Substitutions in a nanobody against a hydrolase

The target is L-2-amino-thiazoline-4-carboxylic acid hydrolase from Desulfovibrionaceae, possibly a single domain of it.

Target sequence: MKEQPVSQLTRRCIEAELYGQLYETITEKLGKEAALEIIAENLRKTAFQAGQEFAALAQEKSLAHFATVVEIWKKGDAIEVADISIDGNTLSIEVVRCMYQESYRKMGLPEELCRMLSCSRDEPFAKGYSRKIRMERLTTLADGGNHCPFIFHWD

Starting nanobody, numbered sequentially along the chain: EVQLVESGGGLVQPGGSLRLSCAASDYSFEDYLFGWYRQAPGKGREFVAAIFTDGITLYADSVKGRFTISRDNSKNTVYLQMNSLRAEDTAVYYCAARDVDGGGEMYWGQGTQVTVSS

Structure prediction before any mutation:
Amino acid sequence: MKEQPVSQLTRRCIEAELYGQLYETITEKLGKEAALEIIAENLRKTAFQAGQEFAALAQEKSLAHFATVVEIWKKGDAIEVADISIDGNTLSIEVVRCMYQESYRKMGLPEELCRMLSCSRDEPFAKGYSRKIRMERLTTLADGGNHCPFIFHWD
Amino acid sequence: EVQLVESGGGLVQPGGSLRLSCAASDYSFEDYLFGWYRQAPGKGREFVAAIFTDGITLYADSVKGRFTISRDNSKNTVYLQMNSLRAEDTAVYYCAARDVDGGGEMYWGQGTQVTVSS
Repeated sequence: MKEQPVSQLTRRCIEAELYGQLYETITEKLGKEAALEIIAENLRKTAFQAGQEFAALAQEKSLAHFATVVEIWKKGDAIEVADISIDGNTLSIEVVRCMYQESYRKMGLPEELCRMLSCSRDEPFAKGYSRKIRMERLTTLADGGNHCPFIFHWD
Repeated sequence: EVQLVESGGGLVQPGGSLRLSCAASDYSFEDYLFGWYRQAPGKGREFVAAIFTDGITLYADSVKGRFTISRDNSKNTVYLQMNSLRAEDTAVYYCAARDVDGGGEMYWGQGTQVTVSS
């Protein structure tokens, strides 16, 4: 039998359980606002570092290489992507379903934490990959939209 | 570790067509993201096209509408159909694979020469 790696979705759900417990404990000690700030800072730092690690796999950094992270994100049907395109210095990724957010909600995590865990990593990850990348995302599935239209600009 | 062998390069007139093939030697072919890159003399390696495991494709602006990447999982082969070739398409073309389960390692073929000359 071949050994199967742990999917990104599974890893994120294991992490989310711990973040939920930590959120509760920090809220009791310092209040909700402090808890969210502390967890958000940790998520930004780890996402930035992950972006740096992903960039190190590239022979040369580019939007084309950056786009390949989608294969990691979607492993095990974790997200559904309708389109990926590069036009000039702009990469567009159209996400139409996200199991990360759905899974966090099924775990019973507070809604504000679900949104943070699912959506706050993306821009720091892109900045970790390259400081030249600027992200836009006008709506998200987490905020009640019907898609997450990622737009990455290479300045 | 996948091994990649490109073929189908050659000399062609401007406006002509070529089809490149990339044979992969790994039973996990379906789990790889594949791409084509090219390198002209004295230039860096340039992205051309990619095909994701679910069949979504991505193209460089310079080749959109002229080149088509495809994969045939039953033959463990990736193709690049190149139409309306131009002199600036002259380069060594490399097949590349990314193992999405093995930490995202990139594997490269040895390359095939495409020369577009009037």

Every structure and binding outcome here is computed rather than measured.

1. What does F52Y in the binder's CDR2 do to the starting design, our first template? Result: It is predicted to diminish binding greatly. F52 rests against the target's helical A67, T68 and E71 and strand residue I84, whereas the variant has no reliable pose. The added hydroxyl may be hard to accommodate there.

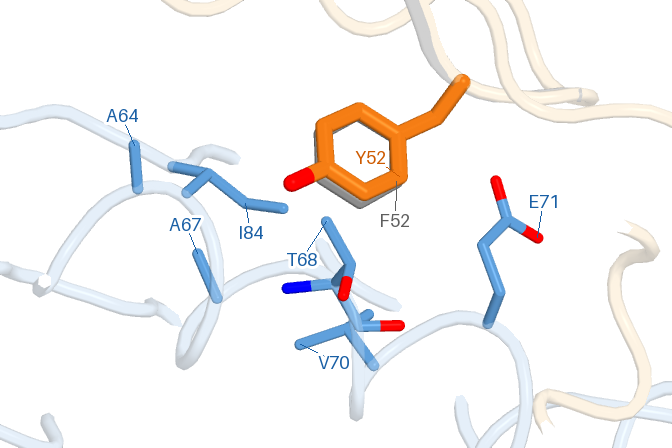
F52Y overlaid on the template's pose near target A67, T68, E71 and I84, with the old side chain gray, the new orange and the target blue. Throughout, dashed lines are the polar contacts of just the one model drawn; the text goes by what most predictions agree on, which may be fewer bonds.

2. How does L33N in CDR1 fare? Result: It ranks far lower. The leucine lies against target T68, and the asparagine variant cannot be placed with confidence. A polar amide probably replaces that nonpolar contact poorly.

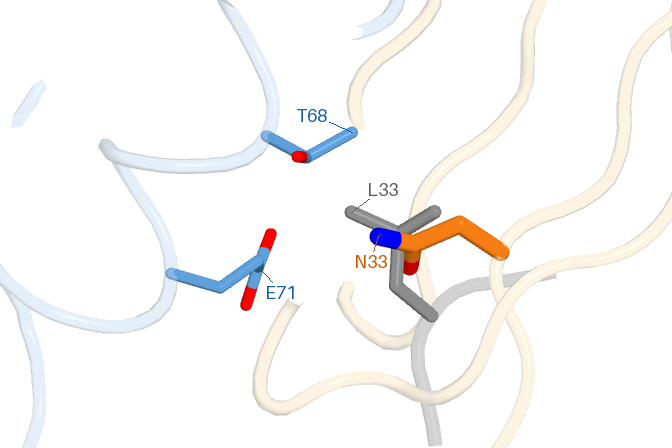
L33N beside target T68 and E71.

3. What about T53N in CDR2? Result: This variant is predicted to bind much more weakly. T53 sits against target E71 and hydrogen-bonds to it, partly through its backbone. Asparagine yields no dependable pose, suggesting that geometry matters as well as polarity.

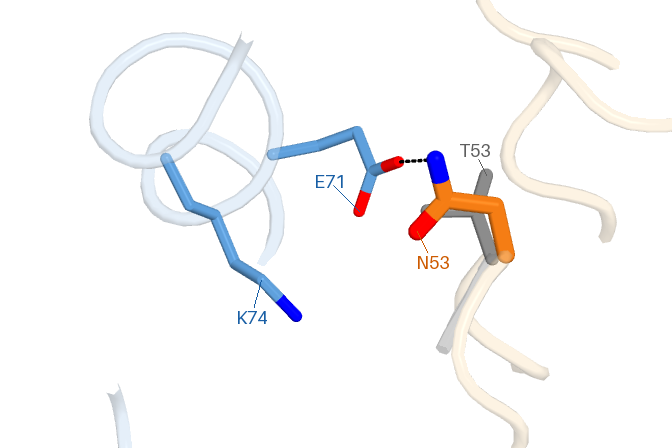
T53N with target E71 and K74.

4. What follows from D101E in CDR3? Result: It is expected to hurt. D101 touches target P5 and forms a salt bridge with K75, both in loops. Glutamate keeps the charge, yet the pose becomes uncertain, perhaps because the longer side chain fits poorly.

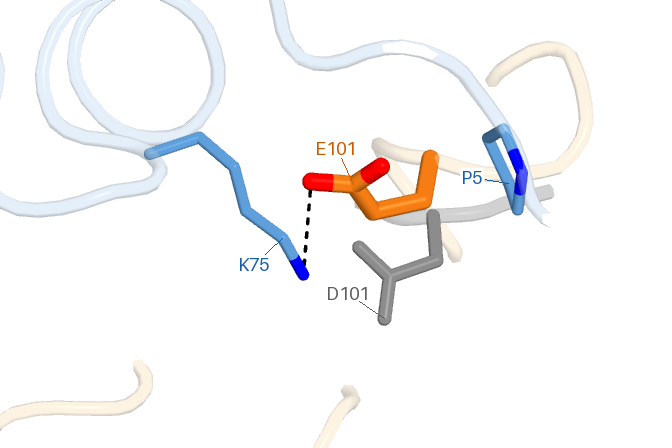
D101E near target P5 and K75.

5. What is the effect of D54W in CDR2? Result: It is predicted to boost binding, and the variant becomes the template. The aspartate pairs with target K74 but lies near the like-charged E71. Tryptophan covers both, along with V70, V81 and I84. Broad packing and relief from repulsion plausibly outweigh the lost salt bridge.

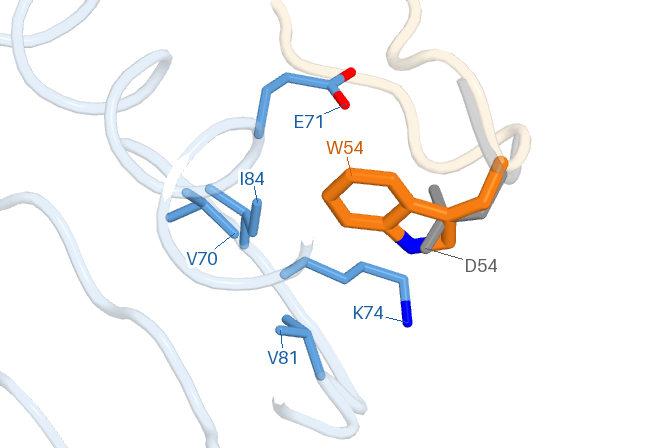
D54W among target V70, E71, K74, V81 and I84.

6. How does F52L compare with this template? Result: It ranks far lower, with no trustworthy pose. Leucine is still hydrophobic, but it may lack the size and flat face with which phenylalanine spans target A67, T68, E71 and I84.

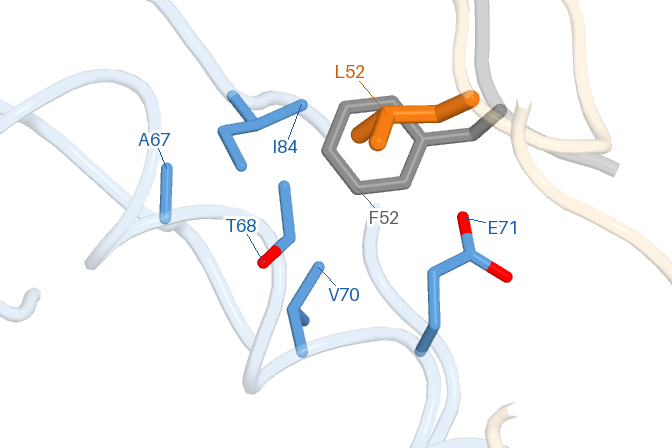
F52L with target A67, T68, E71 and I84.

7. What does M106E in CDR3 do? Result: The variant is predicted to bind more tightly and takes over as the template. Methionine has no consistent target contact, glutamate only grazes target Q59, and binder D61 stops packing against target D87. These contacts do not clearly explain the gain.

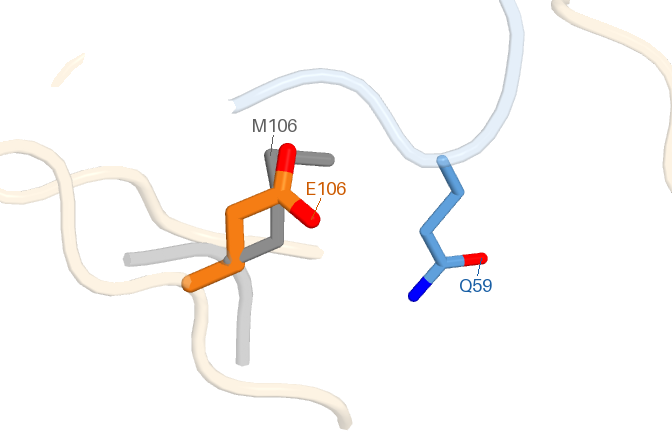
M106E near target Q59.

8. What happens with R98K, G102F and E106L together in CDR3? Result: The combination is expected to hurt. Binder residue 98 moves its hydrogen bond from target H65 to T68. F102 meets target P5 where glycine only brushed K2, and L106 loses the light touch on Q59. Undoing the previous glutamate may contribute, but no substitution is isolated.

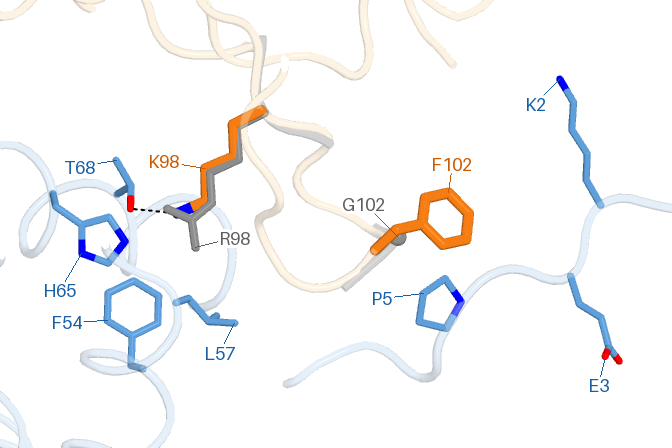
R98K and G102F near target K2, P5, H65 and T68.

9. And R98V alone? Result: It ranks about level, so the template stays. The hydrogen bond to target H65 gives way to faint contact with T68. Binder F52 loses T68, while binder R45 gains a hydrogen bond to target Q59. The arginine appears dispensable.

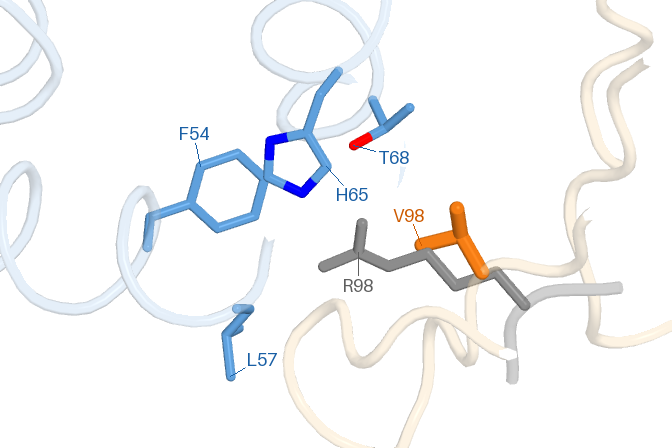
R98V with target H65 and T68.

10. How do L58F in CDR2 and G103S and E106P in CDR3 fare together? Result: They are predicted to diminish binding sharply, and no reliable pose emerges. In the template, L58 lies along the target strand at I84, S85 and I86, while G103 and E106 skim target L57 and Q59. Crowding at the strand or a stiffer CDR3 could be responsible.

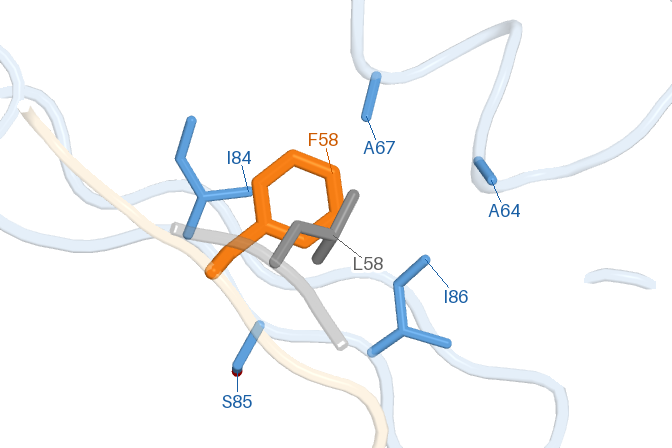
L58F beside target I84, S85 and I86.

11. What comes of F52Y and L58M in CDR2 with D99G in CDR3? Result: The variant ranks lower. Y52 keeps target E71 and I84 and hydrogen-bonds to the A67 backbone, but loses T68. M58 retains the strand contacts and adds A67, position 99 still has no stable contact, and binder R98 loses its bond to target H65. Tyrosine can evidently be seated in this background, though the cause of the decline is unresolved.

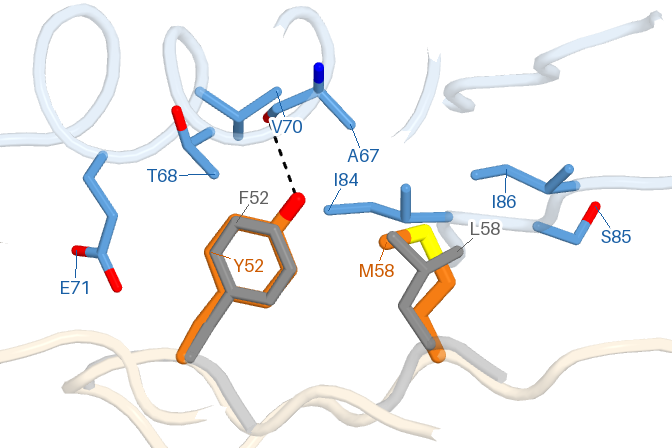
F52Y and L58M with target A67, E71, I84, S85 and I86.

12. What does L33S do in CDR1? Result: It is predicted to weaken binding. In this template, leucine presses against target T68 and E71, which serine hardly reaches. Other contacts shift too, with binder I56 losing target V81. Together with L33N, this suggests a need for nonpolar bulk.

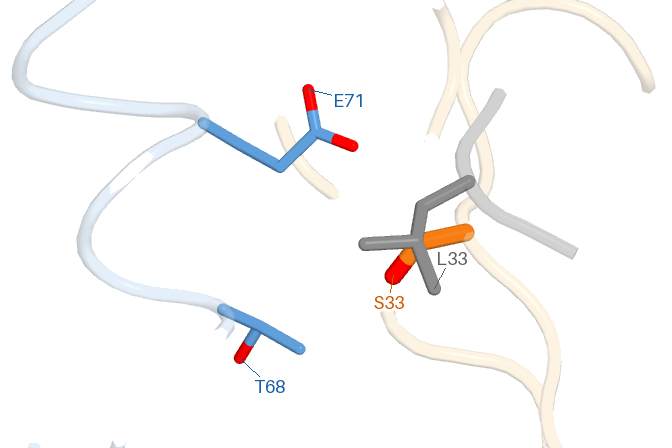
L33S beside target T68 and E71.

13. What about T53R and I56D in CDR2, combined with R98V? Result: They are expected to hurt. R53 keeps the backbone bond to target E71 and adds a salt bridge, and V98 trades target H65 for T68. D56 keeps target I84 but loses V81, and binder W54 loses both. Since R98V alone is neutral, the CDR2 pair is the likelier cause, perhaps by placing a charge against hydrophobic strand residues.

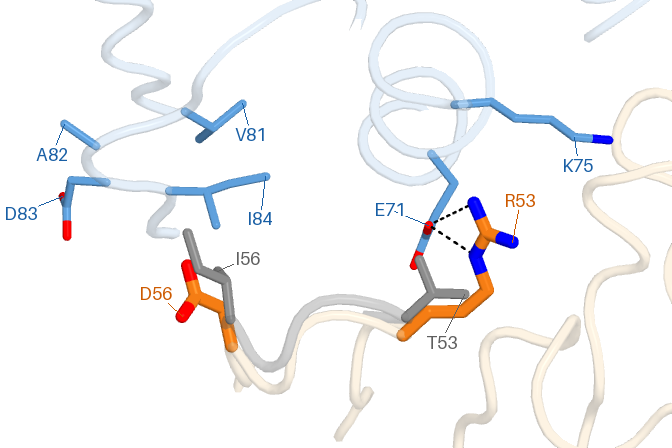
T53R and I56D near target E71, V81, D83 and I84.

14. How do T57Q in CDR2 and R98K and D101G in CDR3 compare? Result: Predicted binding is essentially unchanged, and the template stands. Q57, like threonine, only grazes target I84. K98 hydrogen-bonds to target T68 as well as H65, while G101 gives up the K75 salt bridge. That bridge seems nonessential, although the other substitutions might compensate.

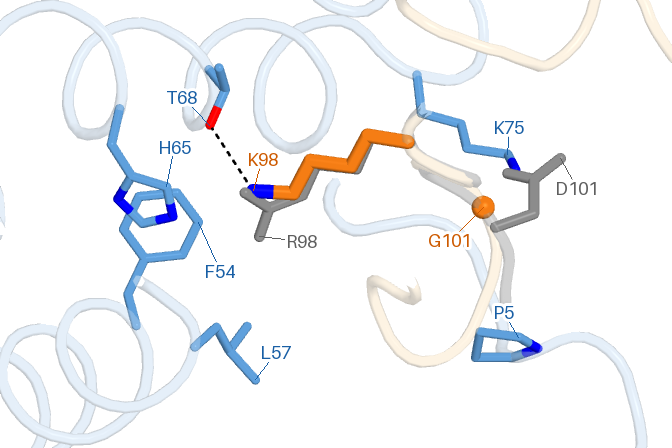
R98K and D101G with target P5, H65, T68 and K75.

15. What follows from I56F in CDR2 with R98V and E105R in CDR3? Result: The variant ranks higher and becomes the template. F56 lies on target D83 and I84, where isoleucine met V81 and I84. V98 rests on target T68 instead of bonding to H65, and R105 reaches target L57, where glutamate had no lasting contact. Binder Y37, R45 and G104 gain target A64, Q59 and H65 respectively, though binder F52 and W54 shed some packing. With R98V neutral alone, the gain probably involves F56, R105 or both.

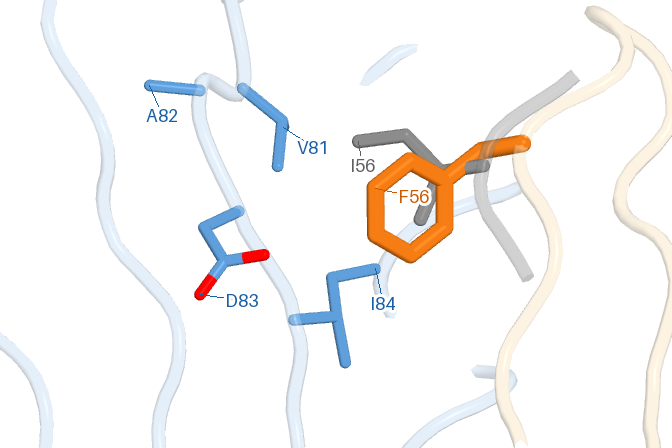
I56F against target V81, D83 and I84.

16. What is the effect of L58Y in CDR2? Result: This variant is predicted to bind far more weakly. Tyrosine keeps target I84 and I86 but loses S85, and binder W54 comes away from target V70 and I84. The larger ring may disturb how CDR2 sits, which would also fit the combination containing L58F.

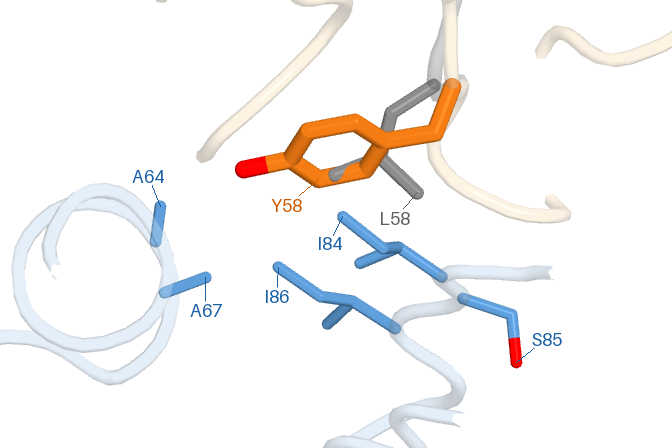
L58Y along target I84, S85 and I86.

17. How do F52Y, T53N and L58N fare together in CDR2? Result: They rank far lower, with no credible pose. The original residues cover target E71 and the strand from I84 to I86. F52Y and T53N each hurt alone in the starting design, but their shares here, and that of L58N, cannot be separated.

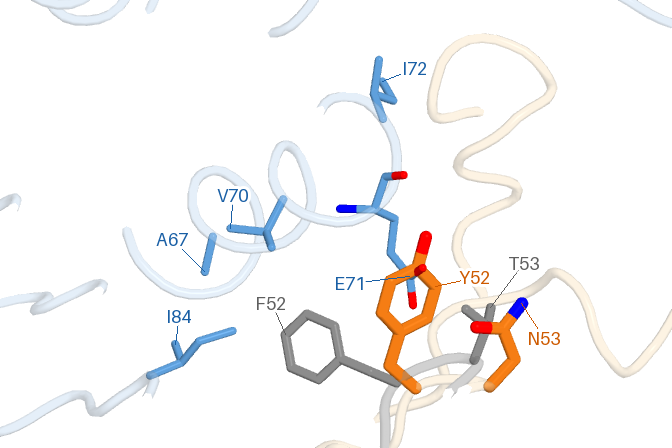
F52Y and T53N overlaid on the template's pose near target E71 and I84.

The best design comes from trial 15 and carries D54W, I56F, R98V, E105R and M106E. It ranks far higher than the start, and its interface is predicted with confidence.

Final sequence: EVQLVESGGGLVQPGGSLRLSCAASDYSFEDYLFGWYRQAPGKGREFVAAIFTWGFTLYADSVKGRFTISRDNSKNTVYLQMNSLRAEDTAVYYCAAVDVDGGGREYWGQGTQVTVSS

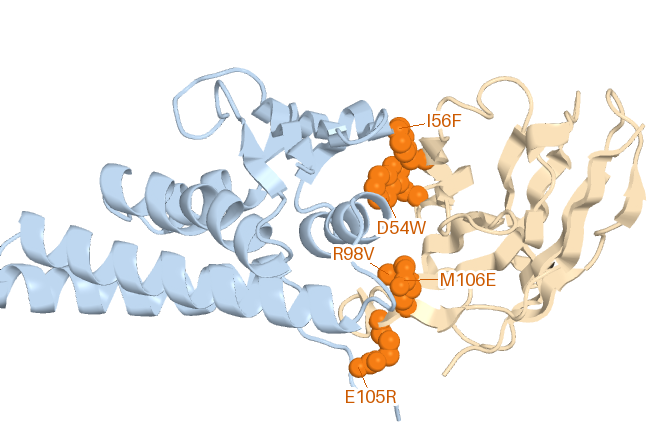
The final complex, with the target pale blue, the binder pale orange and side chains that differ from the start as orange spheres.

What does this target want from a binder? The predictions favor nonpolar coverage of its helix around T68 and E71 and its strand from D83 to I86. On the binder, that means leucine at 33, phenylalanine at 52, tryptophan at 54 and leucine at 58, with threonine at 53 hydrogen-bonding to target E71.

In CDR3, they favor glutamate over methionine at 106, which in the final model contacts target L57, A58, Q59 and H65. Binder F56 and R105 are supported only in combination, and position 98 tolerates valine or arginine.

The predictions argue against small or polar residues at binder position 33, tyrosine or leucine at 52, asparagine at 53, glutamate at 101 and tyrosine at 58. Less certainly, they also disfavor phenylalanine at 58 and aspartate at 56. Close packing appears to matter more here than added salt bridges.